Q: The target is small ribosomal subunit protein bS16 from Mycoplasma: MVRIRLKKMGKKHYPIYRIVAMDARRSRDSAELGNLGFYIPRRDHFQLNVEMYQEFISKGAQPTKNLLSLIKAQVKLSHK

The starting antibody Fv is: VH: QVQLVQSGAEVKKPGSSVKVSCKASGYSFSVSFISWVRQAPGQGLEWMGRISPGNGNTNYAQKFQGRVTITADKSTSTAYMELSSLRSEDTAVYYCARLNFLPLSLYAYDYWGQGTTVTVSS VL: QSVLTQPPSASGTPGQRVTISCSGSSSINDDYTMNWYQQLPGTAPKLLIYDYDIRARGVPDRFSGSKSGTSASLAISGLQSEDEADYYCAATNDYNLTTVFGGGIKLTVL

The predicted pose of the binder on its target:
């Protein structure tokens, strides 16, 4: 099963998240199928490769709840 | 320029099957979902099921499970809905609709076919 | 045991503000996106509002949506005769992309 998730990086008090597609059943050392973007909470900086995201979703990938909540929040900010 | 063009009206007898087509154009067919939604005369919208043309996976409303089959042909960018064991209460307008990813990440039905009237009578 | 419940009808006069509702059952949670569709007589539905309160492209700003718990509301200010239509709320599951429609509400403009 392919998941699209936030992968935490950076420091404890300055987190950076990468948005990655991964095979959750059999990932060799977190081998990534794609890098879809990033989120830096302290700078409120969010980037998502929408075309790539749609392609993974159309092929059966599932976003994690944390990622989907982040995306929904960012959509509402862009429409204010 | 996105279009969903459906096949023409059909008149069917009880117990038979109907297969309605929905030809998509103006976008990459395999990256969006197609749902089938019907509307009986004077009634509301009723979701029947959806397909992911990217991998062929389907999800059907429980009411239609066992009677509905939704398929997609990527080479012709066409989705199909087949409903078997027809009854008079299956008389309705049948719509296909594209479930697509809107601005950043939200899915909604942004384009609809014109509808196909299916009449089931003896 | 409807998942989404709408009153069957509503009415208003030109220039009024009208609010129409959609009550979600407890099964409607944060895993769902709630959308509104407008269906003019004799036509296919069209997307009006998505995710409770975001207007689709080309929709006038006199249409607005809001959320309260599991319920959604659609408000139309400056009501016009062309707003006479059926309005459906719909819930789409964010993970399996299945959809449930409300029963629809017929808005009459007098």
């Amino acid at each position: 099963m392919v998941r699209i998730r936030l992968k935490k990086m950076g420091k404890k008090h300055y987190p950076i998240y990468r948005i990655v597609a991964m095979d959750a059943r059999r990932s060799r050392d977190s081998a990534e199928l794609g890098n879809l973007g990033f989120y830096i909470p302290r700078r409120d900086h969010f980037q998502l490769n929408v075309e790539m995201y749609q392609e993974f979703i159309s092929k059966g990938a599932q976003p994690t709840k944390n990622l989907l909540s982040l995306i929904k929040a960012q959509v509402k900010l862009s429409h204010k | 320029q996105v279009q969903l063009v459906q096949s023409g009206a059909e008149v069917k007898k009880p117990g038979s099957s109907v297969k309605v087509s929905c030809k998509a154009s103006g976008y990459s067919f395999s990256v969006s979902f197609i749902s089938w939604v019907r509307q009986a005369p004077g009634q509301g919208l009723e979701w029947m099921g959806r397909i992911s043309p990217g991998n062929g996976n389907t999800n059907y409303a429980q009411k239609f499970q066992g009677r509905v089959t939704i398929t997609a042909d990527k080479s012709t960018s066409t989705a199909y809905m087949e409903l078997s064991s027809l009854r008079s209460e299956d008389t309705a307008v049948y719509y296909c609709a594209r479930l697509n990813f809107l601005p950043l990440s939200l899915y909604a039905y942004d384009y609809w076919g014109q509808g196909t009237t299916v009449t089931v009578s003896s | 045991q409807s998942v989404l419940t709408q009153p069957p009808s509503a009415s208003g006069t030109p220039g009024q503000r009208v609010t129409i509702s959609c009550s979600g059952s407890s099964s409607i949670n944060d895993d769902y996106t709630m959308n509104w569709y407008q269906q003019l007589p004799g036509t296919a539905p069209k997307l009006l509002i998505y995710d409770y309160d975001i207007r689709a492209r080309g929709v006038p700003d006199r249409f607005s949506g809001s959320k309260s718990g599991t319920s959604a509301s659609l408000a139309i200010s400056g009501l016009q005769s062309e707003d006479e239509a059926d309005y459906y709320c719909a819930a789409t599951n964010d993970y399996n992309l299945t959809t449930v429609f409300g029963g629809g509400i017929k808005l009459t403009v007098l």

A: Every structure and binding outcome here is a prediction from modeled complexes, not a measurement.

Q: With each chain numbered sequentially, the first step is heavy G54→R. Would it raise or lower predicted binding relative to the starting baseline?

A: Lower it, most likely, and by a lot. Heavy G54, in CDR-H2, just grazes target S58, and with arginine there the complex cannot be modeled reliably. The loop may need glycine's small size or backbone freedom.

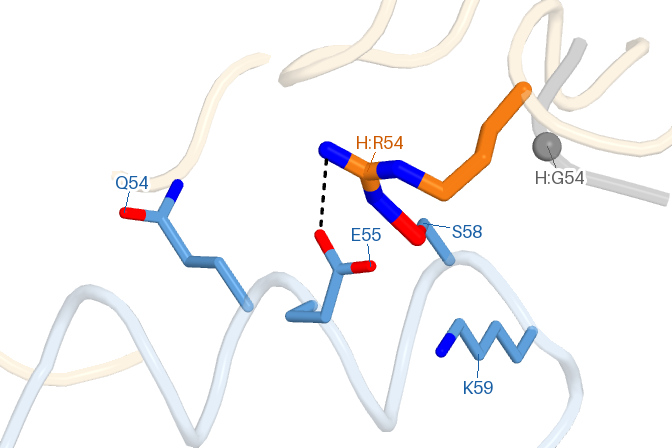
Heavy G54→R is shown near target Q54, E55, S58 and K59, with the old residue gray, the new one orange and the target's residues blue. The close-ups each come from a single predicted structure, whose polar contacts are dashed; some don't hold up in repeat predictions, and the text doesn't count them.

Q: Should light D53→L be avoided?

A: Not necessarily; it is predicted to be about neutral. The CDR-L2 aspartate forms a salt bridge with target K76, whereas leucine finds no lasting contact. Light Y50's hydrogen bond to target H79 also goes, as does some CDR-H3 packing. The contacts don't explain why these losses cost so little. The baseline stays.

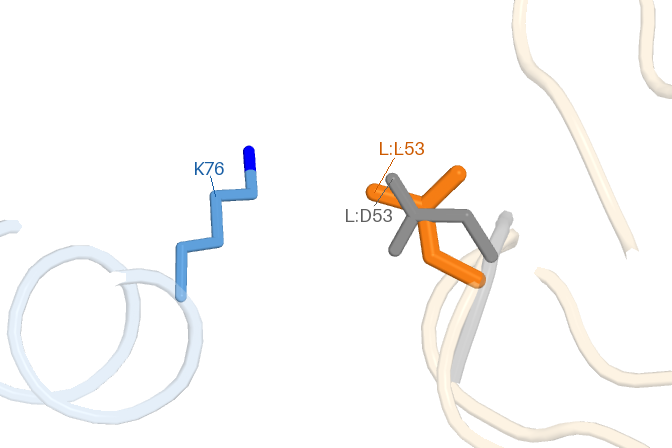
Light D53→L is shown with target K76.

Q: Heavy L104→H would impair recognition of the target. True?

A: Not true; predicted recognition improves, and this becomes the baseline. The CDR-H3 leucine rests against target Q74 and V75, while histidine only brushes target V75 and S78. Heavy S105 also loses its packing against target I71, and light Y50 its hydrogen bond to target H79. These contacts don't account for the gain, though the site may prefer a polar residue.

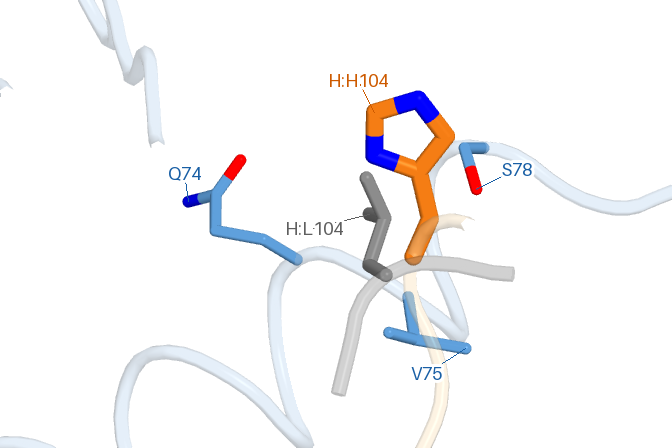
Heavy L104→H is shown with target Q74, V75 and S78.

Q: Would light T33→E/Y95→M be expected to raise or lower binding?

A: Lower it sharply, most likely. In the baseline, light T33 in CDR-L1 skims target K72. Light Y95 in CDR-L3 lies against target P63 and L68 and makes a backbone hydrogen bond to target Q62. The variant has no dependable placement on the target. Losing the broad aromatic ring may matter, but the two effects can't be separated.

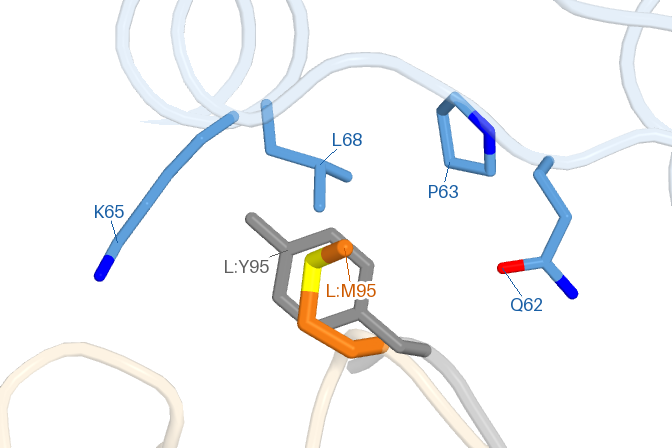
Light Y95→M is shown with target Q62, P63, K65 and L68.

Q: Is heavy S105→G one to avoid?

A: No, it greatly boosts predicted binding and joins the baseline. The CDR-H3 serine sits against target V75, whereas glycine makes only glancing contact with target I71 and V75. Heavy N100 also loses a hydrogen bond to target Q54. Since the contacts don't explain the gain, one possibility is that glycine lets the loop adopt a shape that is strained with serine.

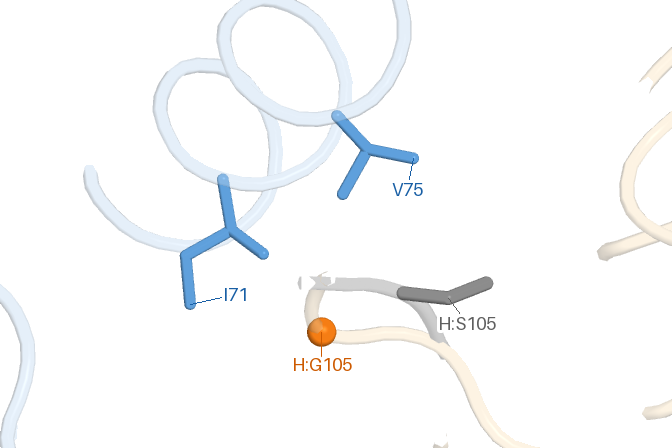
Heavy S105→G is shown with target I71 and V75.

Q: Light D53→N would impair recognition. Is that true?

A: True, predicted recognition suffers, so aspartate stays. Asparagine has a similar shape but no charge, and the salt bridge to target K76 dwindles to a faint touch. Yet leucine loses that bridge on the starting baseline at little cost, so charge alone is not a sufficient explanation.

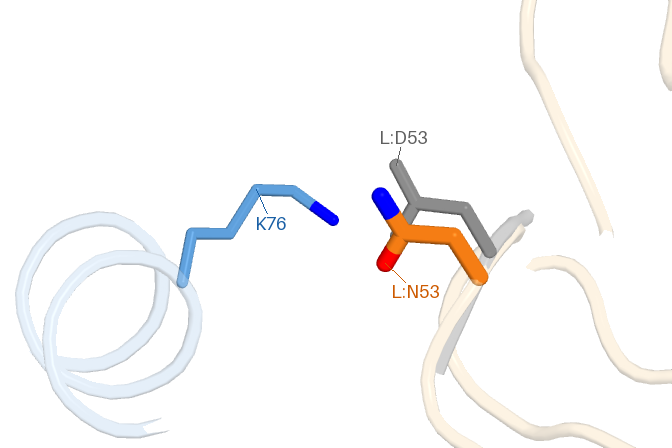
Light D53→N is shown with target K76.

Q: Against the baseline, would heavy S52→K/G54→N raise or lower predicted binding?

A: Most likely lower it a great deal. In CDR-H2, heavy S52 hydrogen-bonds to the backbone of target S58, while lysine merely grazes target I57, S58 and G60. The new asparagine packs against target S58 and hydrogen-bonds to it, going beyond glycine's slight contact, but heavy N55 loses its packing and hydrogen bond with target K59. The larger pair may unseat a closely fitted loop.

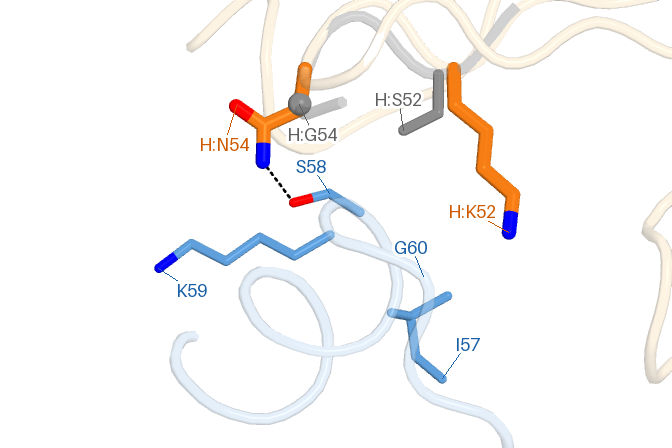
Heavy S52→K/G54→N is shown with target I57, S58, K59 and G60.

Q: Should heavy V31→K/F33→Y be avoided?

A: Yes, predicted binding drops steeply. These CDR-H1 residues lie along a target helix, heavy V31 against target E55 and heavy F33 against target I57 and S58. Lysine might seem a good partner for that glutamate, but no reliable bound arrangement emerges. Its length and charge, tyrosine's added hydroxyl, or both could be responsible.

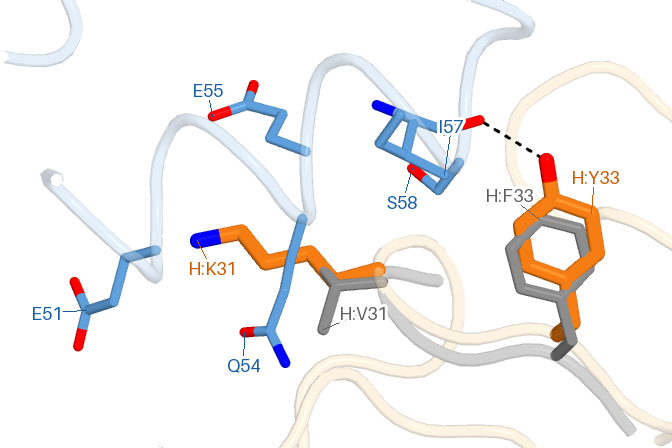
Heavy V31→K/F33→Y is shown with target E51, Q54, E55, I57 and S58.

Q: Heavy H104→G would weaken recognition. True?

A: True, recognition is expected to weaken. In the current baseline, the histidine leans on target V75 and hydrogen-bonds to target S78. Glycine retains only marginal contact with target I71, V75 and S78. This suggests that the position benefits from a side chain able both to pack and to make a polar bond.

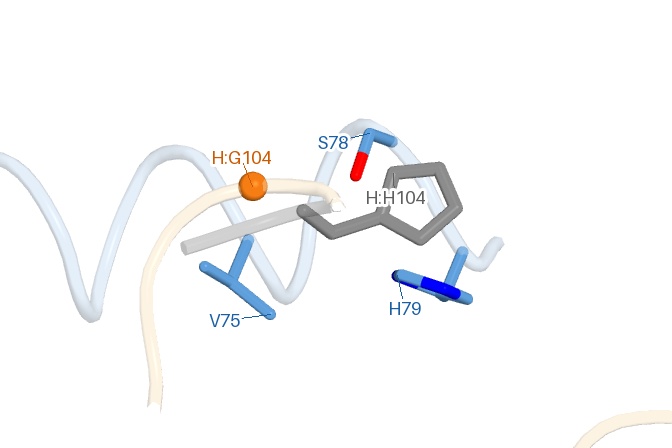
Heavy H104→G is shown with target V75, S78 and H79.

Q: Which way would heavy V31→S/N55→D be expected to move binding?

A: Far down, by prediction. Heavy V31 normally meets target E55, and heavy N55 lies against target K59 while hydrogen-bonding to its backbone. The variant's position is too uncertain to read contacts from. Serine offers less nonpolar surface, and aspartate lacks asparagine's hydrogen-bond donor, so either could contribute.

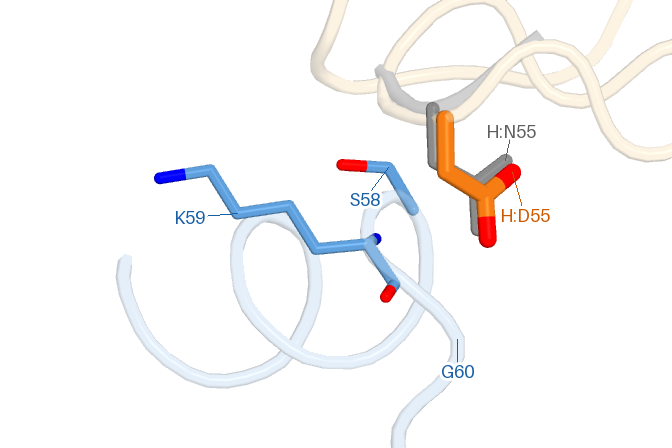
Heavy N55→D is shown with target S58, K59 and G60.

Q: Should light T33→Q be avoided?

A: Yes, computed binding falls. Threonine and glutamine both make only slight contact with target K72, so the contacts leave this unexplained. The earlier pair containing glutamate here also fares poorly, which is consistent with a preference for a short side chain.

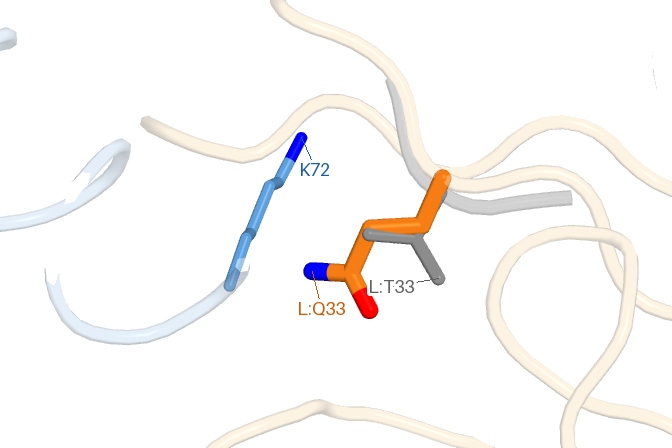
Light T33→Q is shown with target K72.

Q: Is it true that heavy S52→G would impair recognition?

A: It is; modeled recognition declines. Without the serine hydroxyl, the hydrogen bond to the backbone of target S58 gives way to a passing touch. Heavy N100 regains its bond to target Q54, but that apparently doesn't compensate, and serine stays.

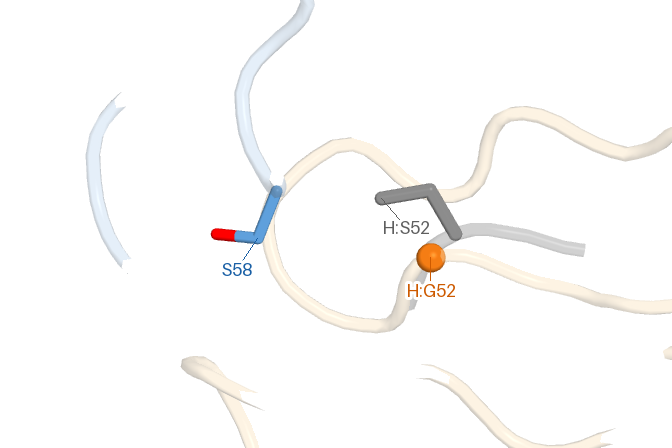
Heavy S52→G is shown with target S58.

Q: Would heavy S52→V/light D53→P raise or lower computed binding?

A: Lower it, most likely. Valine packs against target S58 without serine's hydrogen bond, and proline gives up the salt bridge to target K76 with no stable replacement. Heavy N55 loses its hold on target K59, and heavy H104 its packing against target V75. New contacts, from heavy V31 to target Q54 and from heavy L102 to target V50 and E51, seem insufficient to offset this. Neither substitution can be blamed alone.

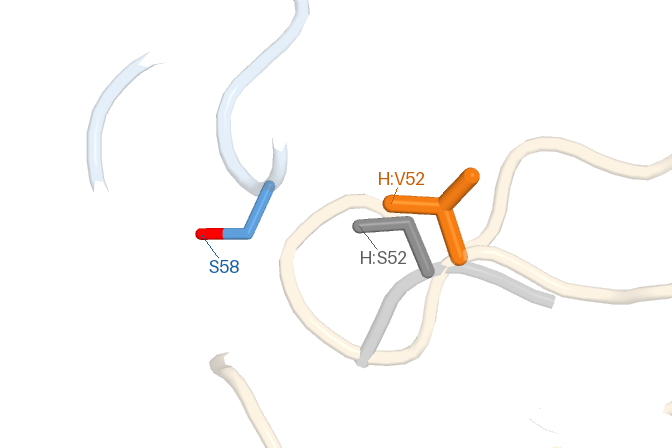
Heavy S52→V is shown with target S58.

Q: Should heavy H104→D/Y107→L be avoided?

A: No, predicted binding rises, and both CDR-H3 substitutions enter the baseline. Aspartate keeps the packing against target V75 and hydrogen-bonds to target H79 instead of S78. Leucine loses tyrosine's contact with target I57 and finds no steady partner. Heavy V31 and N100 gain hydrogen bonds to target Q54, while heavy S52 loses its bond to target S58 and heavy F101 comes off target L48 and V50. The interface seems to resettle, and the credit belongs to the pair.

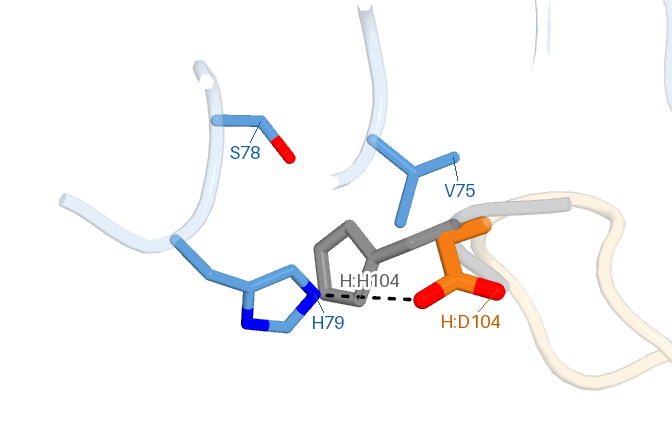
Heavy H104→D is shown with target V75, S78 and H79.

Q: On this baseline, heavy G54→R would impair recognition. True?

A: True, and severely, according to the prediction. Glycine still just reaches target S58, and arginine again leaves no trustworthy model of the complex. The same outcome with a different CDR-H3 suggests a local constraint in CDR-H2.

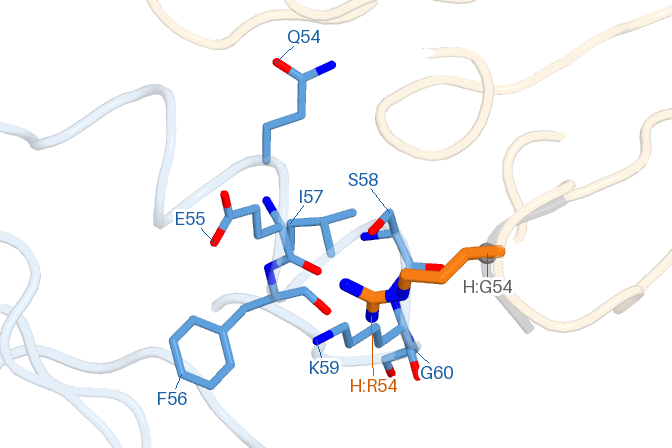
Heavy G54→R is laid onto the earlier design's pose, beside target Q54 through G60.

Q: Would heavy D104→L be expected to raise or lower binding?

A: It is expected to lower it greatly. Leucine nestles among target L48, V50, I71 and V75, and heavy P103 gains packing against target V75 and H79. However, aspartate's hydrogen bond to target H79 disappears, as do those from heavy V31 and N100 to target Q54. Leucine may draw the loop toward the nonpolar patch at the expense of those polar contacts. Aspartate stays.

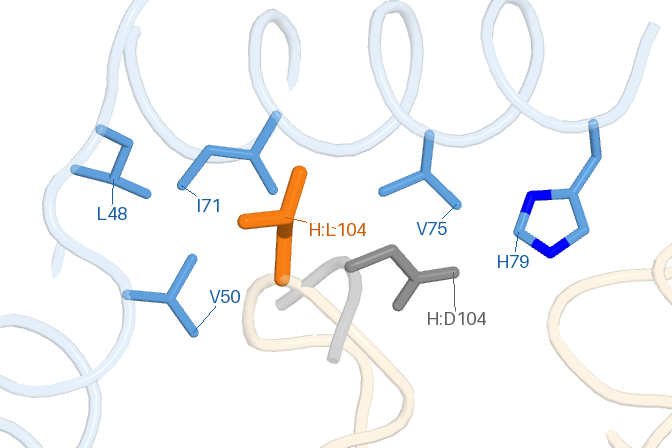
Heavy D104→L is shown with target L48, V50, I71, V75 and H79.

Q: Is heavy N100→S/L106→Q a pair to avoid?

A: Yes, modeled binding falls sharply. In CDR-H3, heavy N100 hydrogen-bonds to target Q54, and heavy L106 rests on target K72 and V75. The variant settles into no convincing pose. Serine may be too short for the bond, or glutamine too polar for the packing, but this step can't tell which.

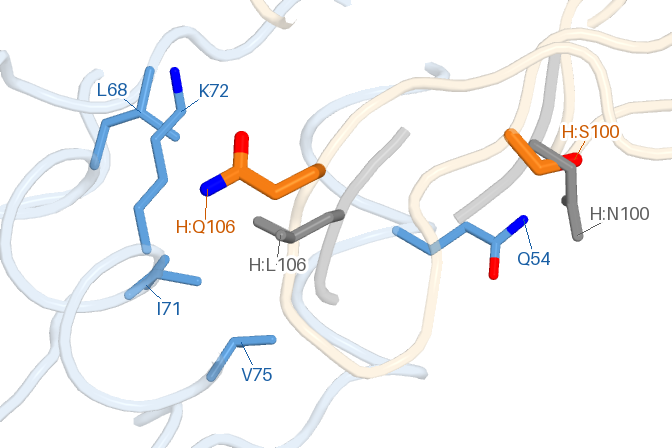
Heavy N100→S/L106→Q is laid onto the earlier design's pose, beside target Q54, L68, I71, K72 and V75.

Q: Heavy F101→Y/light D31→Y would impair recognition. True?

A: Not true; predicted recognition holds about steady, and the baseline stays. In CDR-H3, tyrosine keeps phenylalanine's packing against target Y53, Q54 and I57 and adds a backbone hydrogen bond to target Q54. In CDR-L1, tyrosine covers target K65 and L68, where aspartate only brushes the lysine. Meanwhile, light Y95 trades packing on target P63 and L68 for closer contact with target Q62, and heavy V31 stops packing against target Q54. The gains and losses may cancel.

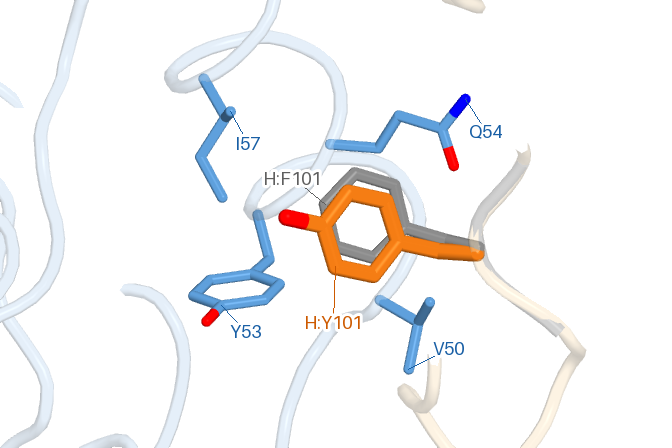
Heavy F101→Y is shown with target V50, Y53, Q54 and I57.

Q: Which design ranks best overall?

A: The one carrying heavy L104→D/S105→G/Y107→L relative to the start, with the light chain unchanged. It is predicted to bind far better than the starting design, and its interface is modeled with confidence.

Its sequence is: VH: QVQLVQSGAEVKKPGSSVKVSCKASGYSFSVSFISWVRQAPGQGLEWMGRISPGNGNTNYAQKFQGRVTITADKSTSTAYMELSSLRSEDTAVYYCARLNFLPDGLLAYDYWGQGTTVTVSS VL: QSVLTQPPSASGTPGQRVTISCSGSSSINDDYTMNWYQQLPGTAPKLLIYDYDIRARGVPDRFSGSKSGTSASLAISGLQSEDEADYYCAATNDYNLTTVFGGGIKLTVL

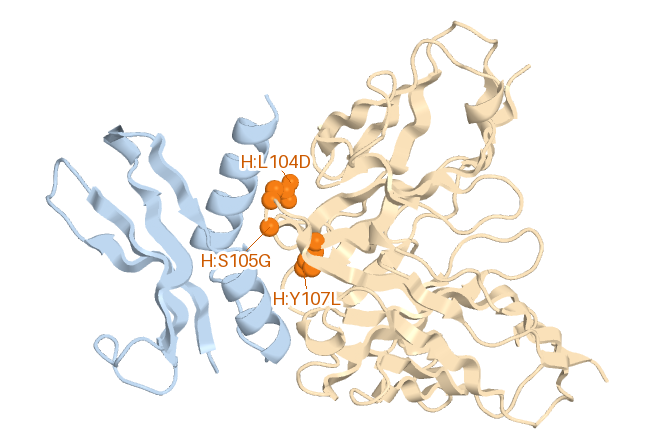
The whole final complex is shown with the target pale blue, the binder pale orange and the side chains that differ from the start as orange spheres.

Q: What does this target want from a binder?

A: The predictions favor a binder that spans two helical stretches. Along target Y53 to K59, the aromatic rings of heavy F33 and F101 supply packing, heavy V31 and N100 hydrogen-bond to target Q54, and heavy N55 meets target K59. Nearby, CDR-H2 does best with the small heavy S52 and G54.

Along target L68 to H79, they favor a polar, hydrogen-bonding side chain at heavy 104 and glycine at heavy 105, with nonpolar heavy L106 against target K72 and V75. Acidic side chains meet the target's lysines: light D94 pairs with target K72, and light D51 and D53 with target K76, although leucine is tolerated at light 53 in the starting design. Light Y95 covers target P63 and L68, and light Y50 hydrogen-bonds to target H79.

The predictions argue against arginine at heavy 54, glycine at heavy 52 or 104, glutamine at light 33 and asparagine at light 53. They also disfavor leucine at heavy 104, even where it makes more nonpolar contact.